Mutating an antibody Fv against an archaeal ArsR-type protein

The binder covers a largely helical surface on an HTH ArsR-type domain-containing protein from a Candidatus Bathyarchaeota archaeon, where leucine, isoleucine and proline side chains lie among polar and positively charged ones. All structures and outcomes here are computed, and none comes from an assay.

Target sequence: MYSLSRLTIYYKNFIYQKNLIYAMMLEINDEKELVRILKALANPIRIKIISYLSREPMCVYDLAKALKLSYPLTFLHVKILRDLGLIKEVRREESTKGLLPTRYYHASDFEITLSAENIRRIVEGGRNRNG

Starting binder: VH: EVQLQQSGPELVQPGASVKISCKTSGYTFTDNFIHWVKQSHGKSLEWIGGIVTDLGAASYKQSFKDKATLTVDKSSSTAYMELNSLTSEDSAVYYCATNSFHYWGQGTLVTVSA VL: DILLTQSPAILSVSPGERVSFSCRASQSINDELHWFQQRINGSPRLLIEYADTLASGIPSRFSGSGSGTDFTLTINSVESEDIADYYCQQFGGESITFGSGTKLEIK

Co-folded model of the target and the binder:
């Protein structure tokens, strides 16, 4: 097998019973969503952003500095990942003097396993899945 | 060997629109970002906005949000900027540049007739 | 927007002289500043990236220094080919801004 034969599909967040912490997982439930996720991951800058954000929370400014990129470029990459749920906001810091708050992101807890079988299940399951 | 080749000069009337192209070569278009910059005669450079080339997401300086529209055509490795509702204040040279600003197009002169 | 103030507007020097260009930011931008040269009828050319790093293919007589709000571009020994306008650019804020430029002339 070239990868795990399962695609991680979650209905909603689940709760750690011991710690009452939500583990948020990416849900892929139809082929259009799969294509959007794959297109977002097919970029070395966005891969590096996910890697940085898997280790510690960072804001767009921190990421721009680490990647040696301008803020507007970094912001667009972060926005792409956030809008697809691949990263999430985990903290905000109030700016001094009433400026907009600084948002800190962390990589979402996701796992994607691709196989011909899982792709078929997504296409077919999208029509009949829970609803 | 990276080159950004812009479309030629434009002479247009007030109220019209113009679409400037920026064709890239020697550069992996889908891995990058294209900046657009305005330079009015005798004035400094002014950043208009930029676009992520793989997914077409664009960001604009606030003053250009209603003036400029950035798009890309991945099949031709070409970025575009459309300027609408042209006035004499839009007369300028317009540049495209790569994310790092190491490579710039040659500039496109837009002249809005009086 | 972060304002970049360049001074003076014009520098007049003799060949071989050392010259310095000043750029001041309205708020801290750490090292997120580039310097560009623009010769007459030319496109901008990146000289210095990240305040102090010489761009590829740029002669070593060019150097940059500073961080935070005060930045300097220096030409150690001016050559006739250095006649141009010089711009600083910041990319540390939410949008990119350029300074008003300094014109370098030969006396």
């Amino acid at each position: 097998m070239y990868s795990l034969s399962r695609l991680t599909i979650y209905y909603k967040n689940f709760i750690y019973q011991k710690n009452l912490i939500y583990a948020m997982m990416l849900e892929i439930n139809d082929e259009k969503e799969l294509v959007r996720i794959l297109k977002a991951l097919a970029n070395p800058i966005r891969i590096k952003i996910i890697s940085y954000l898997s280790r510690e929370p960072m804001c767009v400014y921190d990421l721009a500095k680490a990647l040696k990129l301008s803020y507007p470029l970094t912001f667009l990459h972060v926005k792409i990942l956030r809008d697809l749920g691949l990263i999430k906001e985990v903290r905000r810091e109030e700016s001094t003097k009433g400026l907009l708050p600084t948002r800190y992101y962390h990589a979402s807890d996701f796992e994607i396993t691709l196989s011909a079988e899982n792709i078929r299940r997504i296409v077919e399951g999208g029509r009949n899945r829970n609803g | 060997e990276v080159q950004l080749q812009q479309s030629g000069p434009e002479l247009v009337q007030p109220g019209a629109s113009v679409k400037i192209s920026c064709k890239t070569s020697g550069y992996t278009f889908t891995d990058n970002f294209i900046h657009w910059v305005k330079q009015s005669h005798g004035k400094s450079l002014e950043w208009i906005g930029g676009i992520v080339t793989d997914l077409g997401a664009a960001s604009y300086k606030q003053s250009f949000k209603d003036k400029a529209t950035l798009t890309v055509d991945k099949s031709s490795s070409t970025a575009y900027m459309e300027l609408n509702s042209l006035t004499s204040e839009d007369s300028a040279v317009y540049y495209c540049a790569t994310n790092s600003f190491h490579y710039w197009g040659q500039g496109t002169l837009v002249t809005v007739s009086a | 927007d972060i304002l970049l103030t360049q001074s003076p507007a014009i520098l007049s020097v003799s060949p071989g002289e050392r010259v310095s260009f000043s750029c001041r930011a309205s708020q801290s931008i750490n090292d997120e500043l580039h310097w560009f040269q623009q010769r007459i009828n030319g496109s901008p050319r990146l000289l210095i990236e990240y305040a102090d790093t010489l761009a590829s293919g740029i002669p070593s007589r060019f150097s940059g220094s500073g961080s935070g709000t005060d930045f300097t571009l220096t030409i150690n020994s001016v050559e006739s080919e250095d006649i141009a306008d010089y711009y600083c650019q910041q990319f540390g804020g939410e949008s990119i801004t350029f300074g008003s430029g300094t014109k370098l002339e030969i006396k």

Binder residues are marked HC (heavy chain) or LC (light chain), and unmarked residues are the target's. Numbering is sequential along each chain. Each variant is built on and compared with the baseline, the best design so far.

Variant 1. LC G92, in CDR-L3, grazes Y61. Does LC G92→Q send binding up, down or nowhere? Prediction: Up, and the mutation enters the baseline. Glutamine brushes both Y61 and Y71, so its reach may add a little contact where glycine has no side chain to offer.

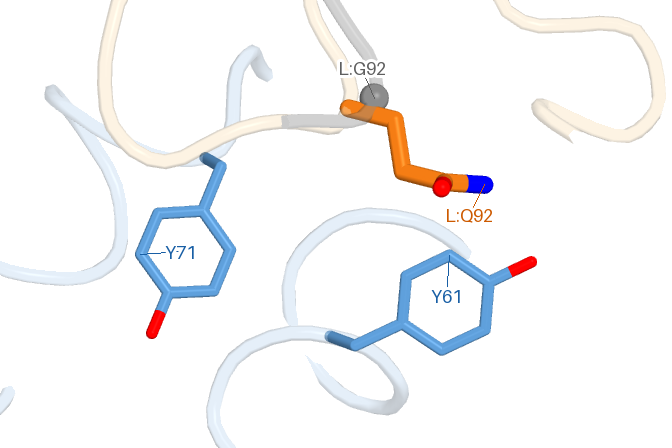
LC G92→Q near Y61 and Y71, with the old side chain gray, the new one orange and target residues blue. Here and below, any dashes link polar atoms that lie close in one sampled model; some don't hold up in repeat predictions, and the text doesn't count them.

Variant 2. HC T30 in CDR-H1 skims N43, and HC S59 in CDR-H2 rests on L76. Tighter or looser after HC T30→S and HC S59→W? Prediction: Far looser. No reliable pose emerges. Tryptophan may be too bulky beside L76, though neither mutation is tried alone.

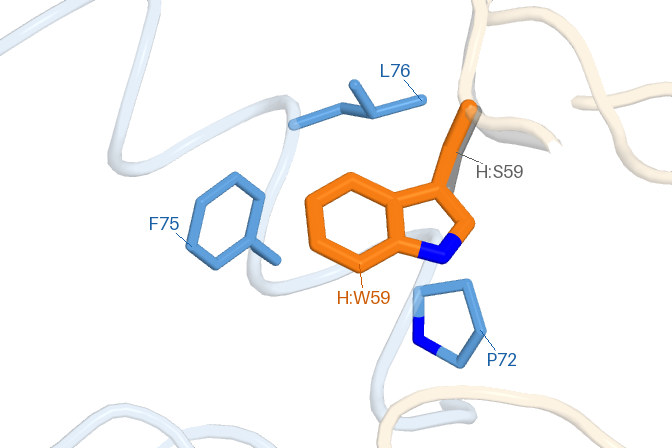
HC S59→W with P72, F75 and L76.

Variant 3. HC L55 in CDR-H2 lies against K39 and I80, while LC Q92 brushes Y61 and Y71. Would HC L55→V with LC Q92→Y make a better or worse binder? Prediction: Worse. Valine keeps I80 but loses K39, and tyrosine settles against Y61 but leaves Y71. The shorter reach of valine is one plausible cause.

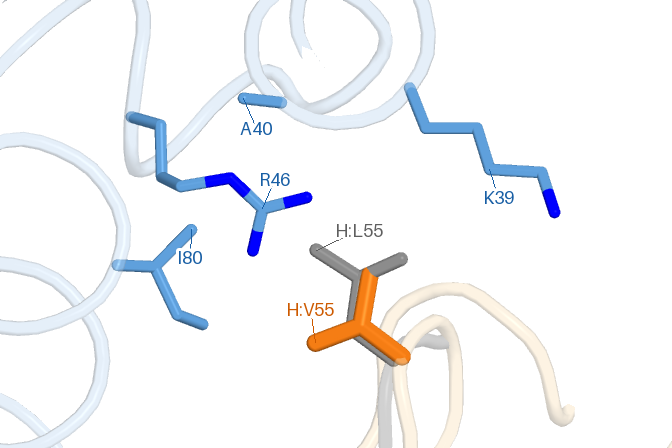
HC L55→V with K39, R46 and I80.

Variant 4. HC N99 in CDR-H3 lightly touches L69 and L73, as LC N30 in CDR-L1 does K65. What should HC N99→Y and LC N30→F do to binding strength? Prediction: Weaken it greatly. The model finds no convincing complex, perhaps because one or both rings lack room.

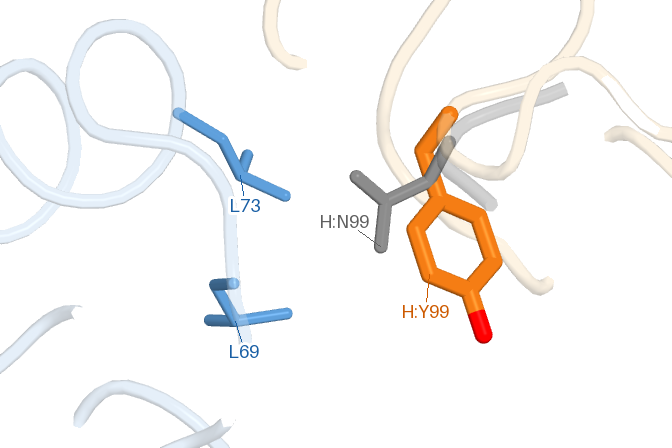
HC N99→Y with L69 and L73.

Variant 5. HC F33 in CDR-H1 presses on L73 and L76, and LC N30 grazes K65. Do HC F33→Y and LC N30→T hurt binding? Prediction: No, they help, and both join the baseline. Tyrosine keeps L73 and trades L76 for packing and a hydrogen bond with H77, while threonine still only grazes K65. The new bond could contribute, but the pairing leaves the credit open.

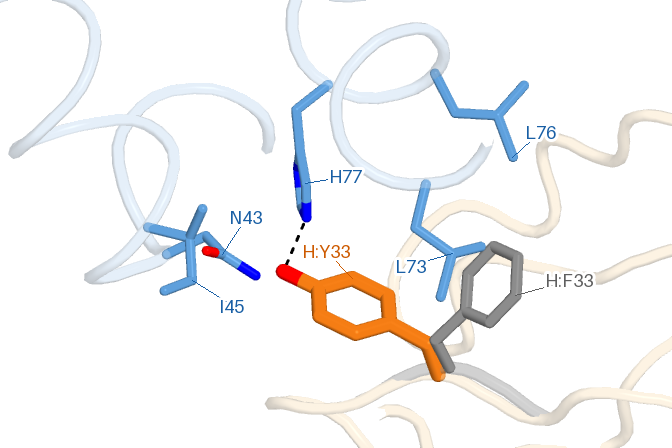
HC F33→Y with L73, L76 and H77.

Variant 6. HC A57 in CDR-H2 sits against I80, and LC E94 in CDR-L3 against Y71. What do HC A57→K and LC E94→N do? Prediction: They severely impair binding. The pose becomes uncertain. A long, charged lysine may fit poorly against I80, or asparagine may cover Y71 less well.

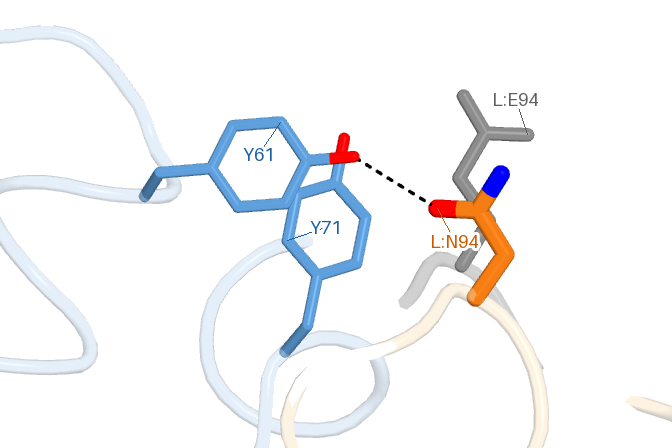
LC E94→N with Y61 and Y71.

Variant 7. LC T30 is in faint contact with K65. Up, down or flat for LC T30→S? Prediction: About flat, so threonine stays. Serine forms a hydrogen bond to K65, but a bond to a flexible lysine may gain little over bonding with water.

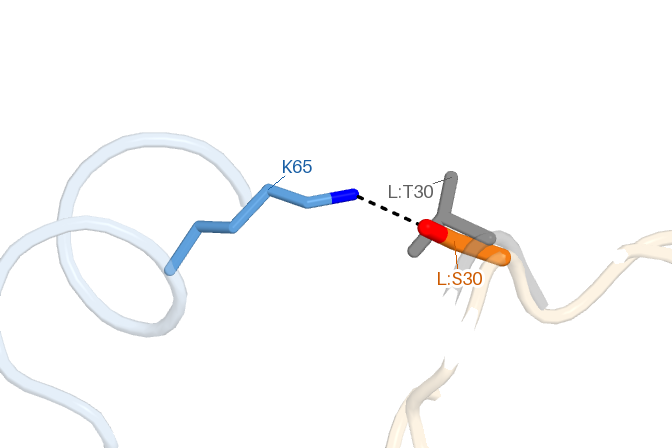
LC T30→S with K65.

Variant 8. HC G50 in CDR-H2 just reaches L73 and L76. Is binding tighter or looser with HC G50→E? Prediction: Much looser. No dependable pose remains. Glutamate probably forces both bulk and charge into a tight, hydrophobic space.

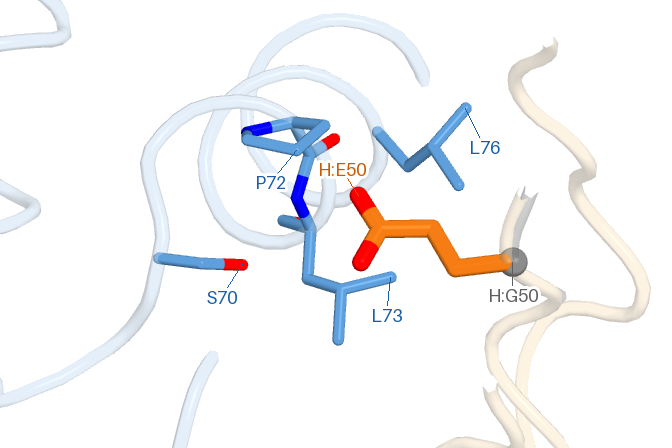
HC G50→E, laid onto the earlier pose, with P72, L73 and L76.

Variant 9. HC Y33 contacts L73 and hydrogen-bonds to H77. HC D54 in CDR-H2 hydrogen-bonds to N43 and forms a salt bridge with R46. Better or worse with HC Y33→T and HC D54→Y? Prediction: Far worse. The model cannot place the binder with confidence. Losing either the ring over L73 or the charge opposite R46 could be responsible.

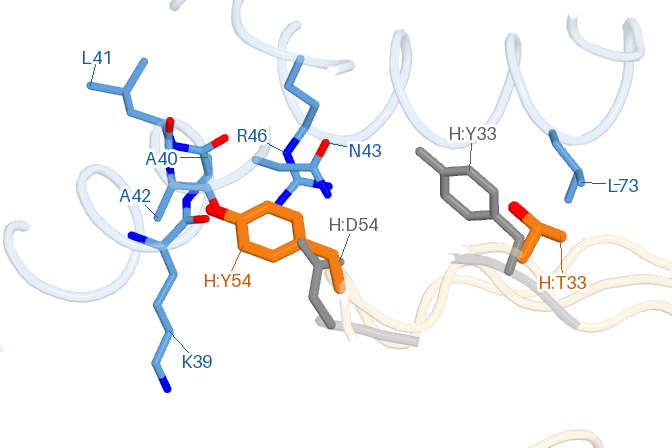
HC D54→Y and HC Y33→T, laid onto the earlier pose, with N43, R46 and L73.

Variant 10. HC Y33 meets L73 and H77, while HC L55 now spans K39, R46 and I80. What would you expect from HC Y33→F plus HC L55→N? Prediction: Much weaker binding. There is no trustworthy pose. Asparagine is probably a poor substitute for leucine against I80 and the carbon stems of K39 and R46.

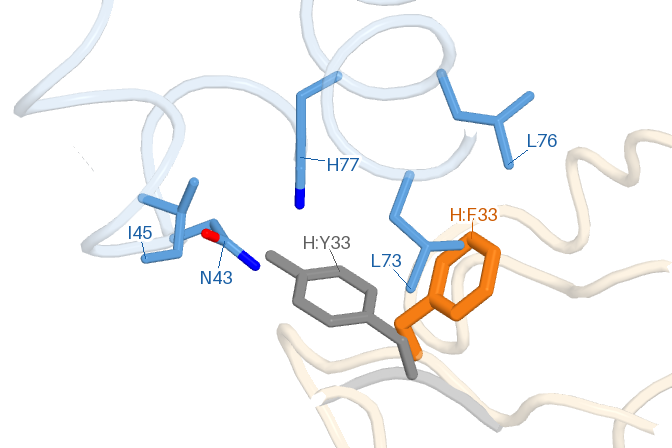
HC Y33→F, laid onto the earlier pose, with L73, L76 and H77.

Variant 11. HC Y33 rests on L73 and donates or accepts a hydrogen bond at H77. Does HC Y33→F alone hurt binding? Prediction: No, it is essentially neutral, and tyrosine is kept. Phenylalanine covers L73 and L76, so the hydroxyl seems dispensable. This points to HC L55→N as the main problem in variant 10, and casts doubt on the hydrogen bond as the source of variant 5's gain.

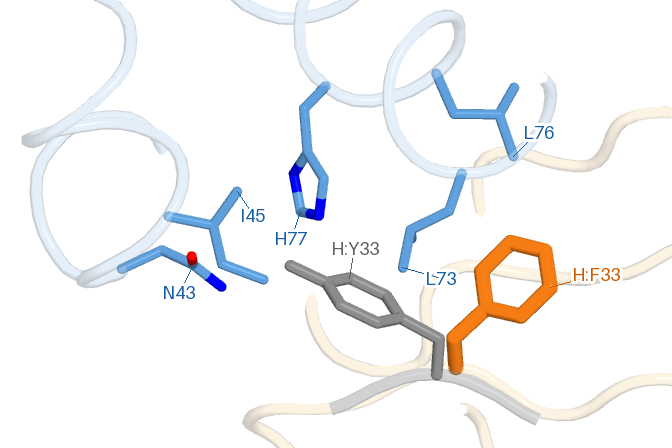
HC Y33→F with L73, L76 and H77.

Variant 12. LC Y50 in CDR-L2 lies along K68 and hydrogen-bonds to its backbone. How does LC Y50→R affect binding? Prediction: It impairs it badly. Arginine makes no lasting contact with the target. The ring and its backbone bond are gone, and repulsion from the lysine may add to the cost.

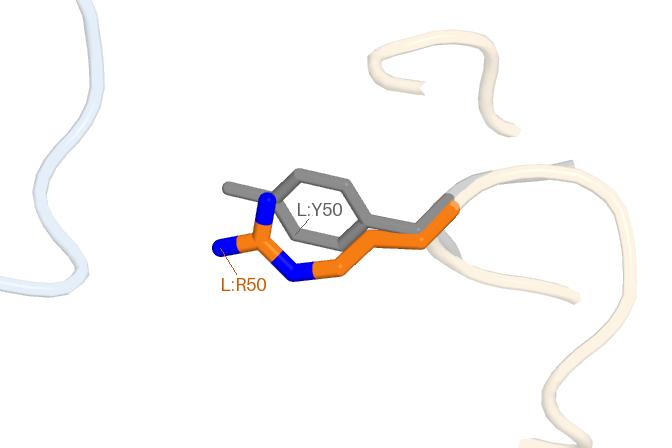
LC Y50→R, with the old binder laid onto the new pose and no target residue near enough to draw.

Variant 13. HC H35 in CDR-H1 leans on L73, and LC E94 on Y71. Up, down or flat for HC H35→S with LC E94→I? Prediction: Up, and both are carried forward. Serine has no stable target contact, while isoleucine stays on Y71. A hydrophobic side chain may suit that ring better, or the smaller serine may ease crowding near L73. The two effects are not separated.

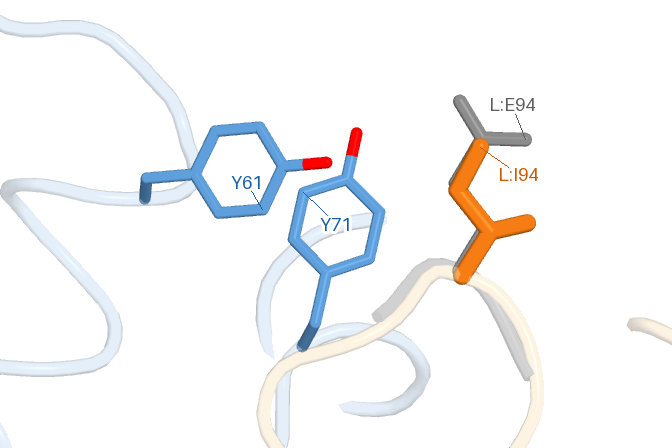
LC E94→I with Y61 and Y71.

Variant 14. LC T30 skims K65, and LC G93 in CDR-L3 skims Y71 and P72. Tighter or looser after LC T30→N and LC G93→R? Prediction: Far looser. Yet asparagine hydrogen-bonds to Y61, arginine adds a light touch on L99, and LC I94 gains F75. These contacts do not explain the loss, though the loop may need glycine's flexibility.

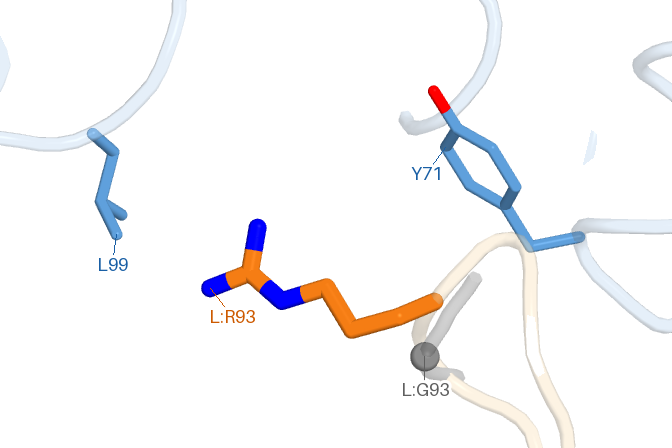
LC G93→R with Y71 and L99.

Variant 15. HC V52 in CDR-H2 nestles against L76 and H77, and HC L55 against K39, R46 and I80. Would HC V52→S with HC L55→Q be better or worse? Prediction: Much worse. No credible pose is found. Both mutations put polar groups where hydrophobic ones cover the target's helices, which likely undermines the packing.

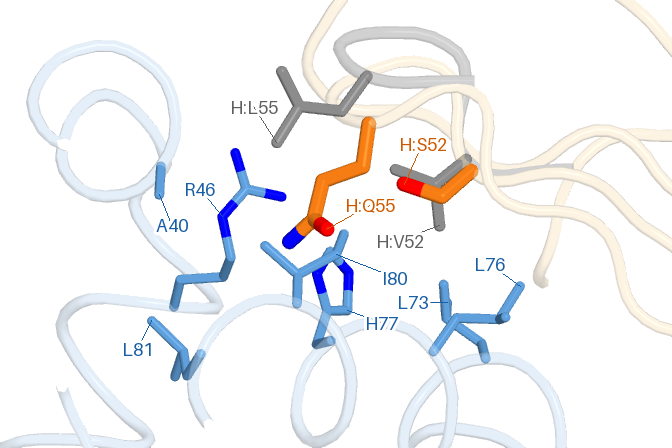
HC L55→Q and HC V52→S, laid onto the earlier pose, with R46, L76, H77 and I80.

Variant 16. HC F29 in CDR-H1 has no persistent target contact. What, if anything, should HC F29→L do to binding? Prediction: Probably nothing, and the baseline stands. Leucine also stays clear of the target, and presumably fills a similar hydrophobic role within the antibody.

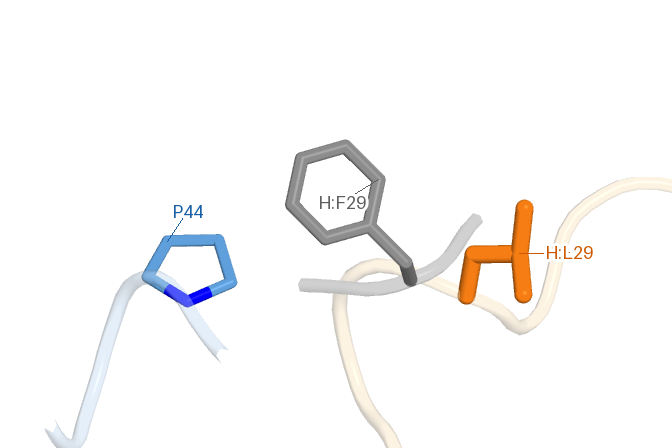
HC F29→L with P44.

Variant 17. In the current baseline, HC Y33 covers L73 and L76, and LC I96 in CDR-L3 rests on P72. Do HC Y33→E and LC I96→T hurt? Prediction: Yes, binding suffers heavily. Glutamate retains only L73, and threonine scarcely reaches P72. Both thin the hydrophobic packing, a likely cause of the decline.

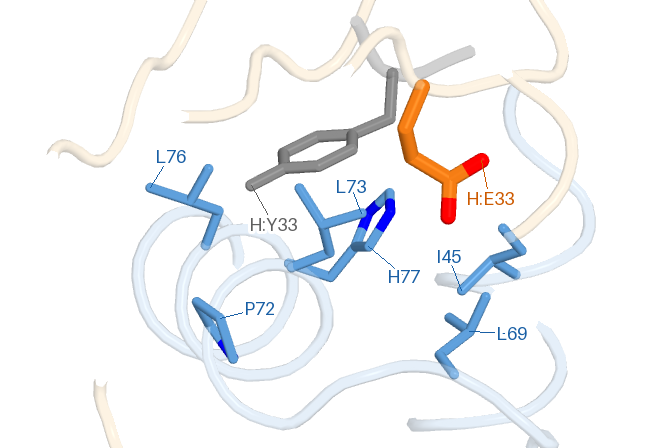
HC Y33→E with L73, L76 and H77.

The best design is variant 13, which carries HC F33→Y, HC H35→S, LC N30→T, LC G92→Q and LC E94→I. It is predicted to bind far better than the starting design, with moderate confidence in the modelled interface.

Final binder: VH: EVQLQQSGPELVQPGASVKISCKTSGYTFTDNYISWVKQSHGKSLEWIGGIVTDLGAASYKQSFKDKATLTVDKSSSTAYMELNSLTSEDSAVYYCATNSFHYWGQGTLVTVSA VL: DILLTQSPAILSVSPGERVSFSCRASQSITDELHWFQQRINGSPRLLIEYADTLASGIPSRFSGSGSGTDFTLTINSVESEDIADYYCQQFQGISITFGSGTKLEIK

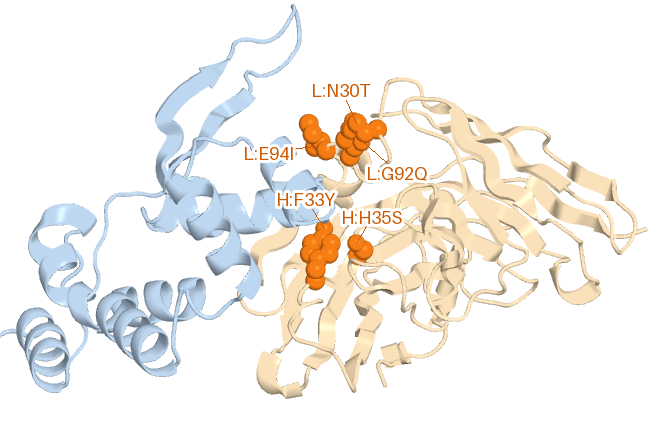
The final complex, with the target pale blue, the binder pale orange and side chains that differ from the start as orange spheres.

What does this target want? The predictions favor hydrophobic cover from Y71 to I80: an aromatic ring at HC 33 over L73 and L76, valine at HC 52, leucine at HC 55, and isoleucines at LC 94 and LC 96, with framework HC W47 also on P72. Around this patch, the best model pairs HC D54 with N43 and R46, HC N99 with S70, and LC F91 with the backbone of Y71. Support for many of these choices comes only from paired mutations or modelled contacts. Single mutations argue more directly for tyrosine at LC 50 beside K68, glutamine over glycine at LC 92, and glycine over glutamate at HC 50.

The predictions disfavor charge against the leucine patch, arginine facing K68, and shorter or polar replacements at HC 55. More tentatively, they discourage added bulk at HC 57, HC 59, HC 99 and LC 93. An extra hydrogen bond, on its own, is no assurance of better predicted binding.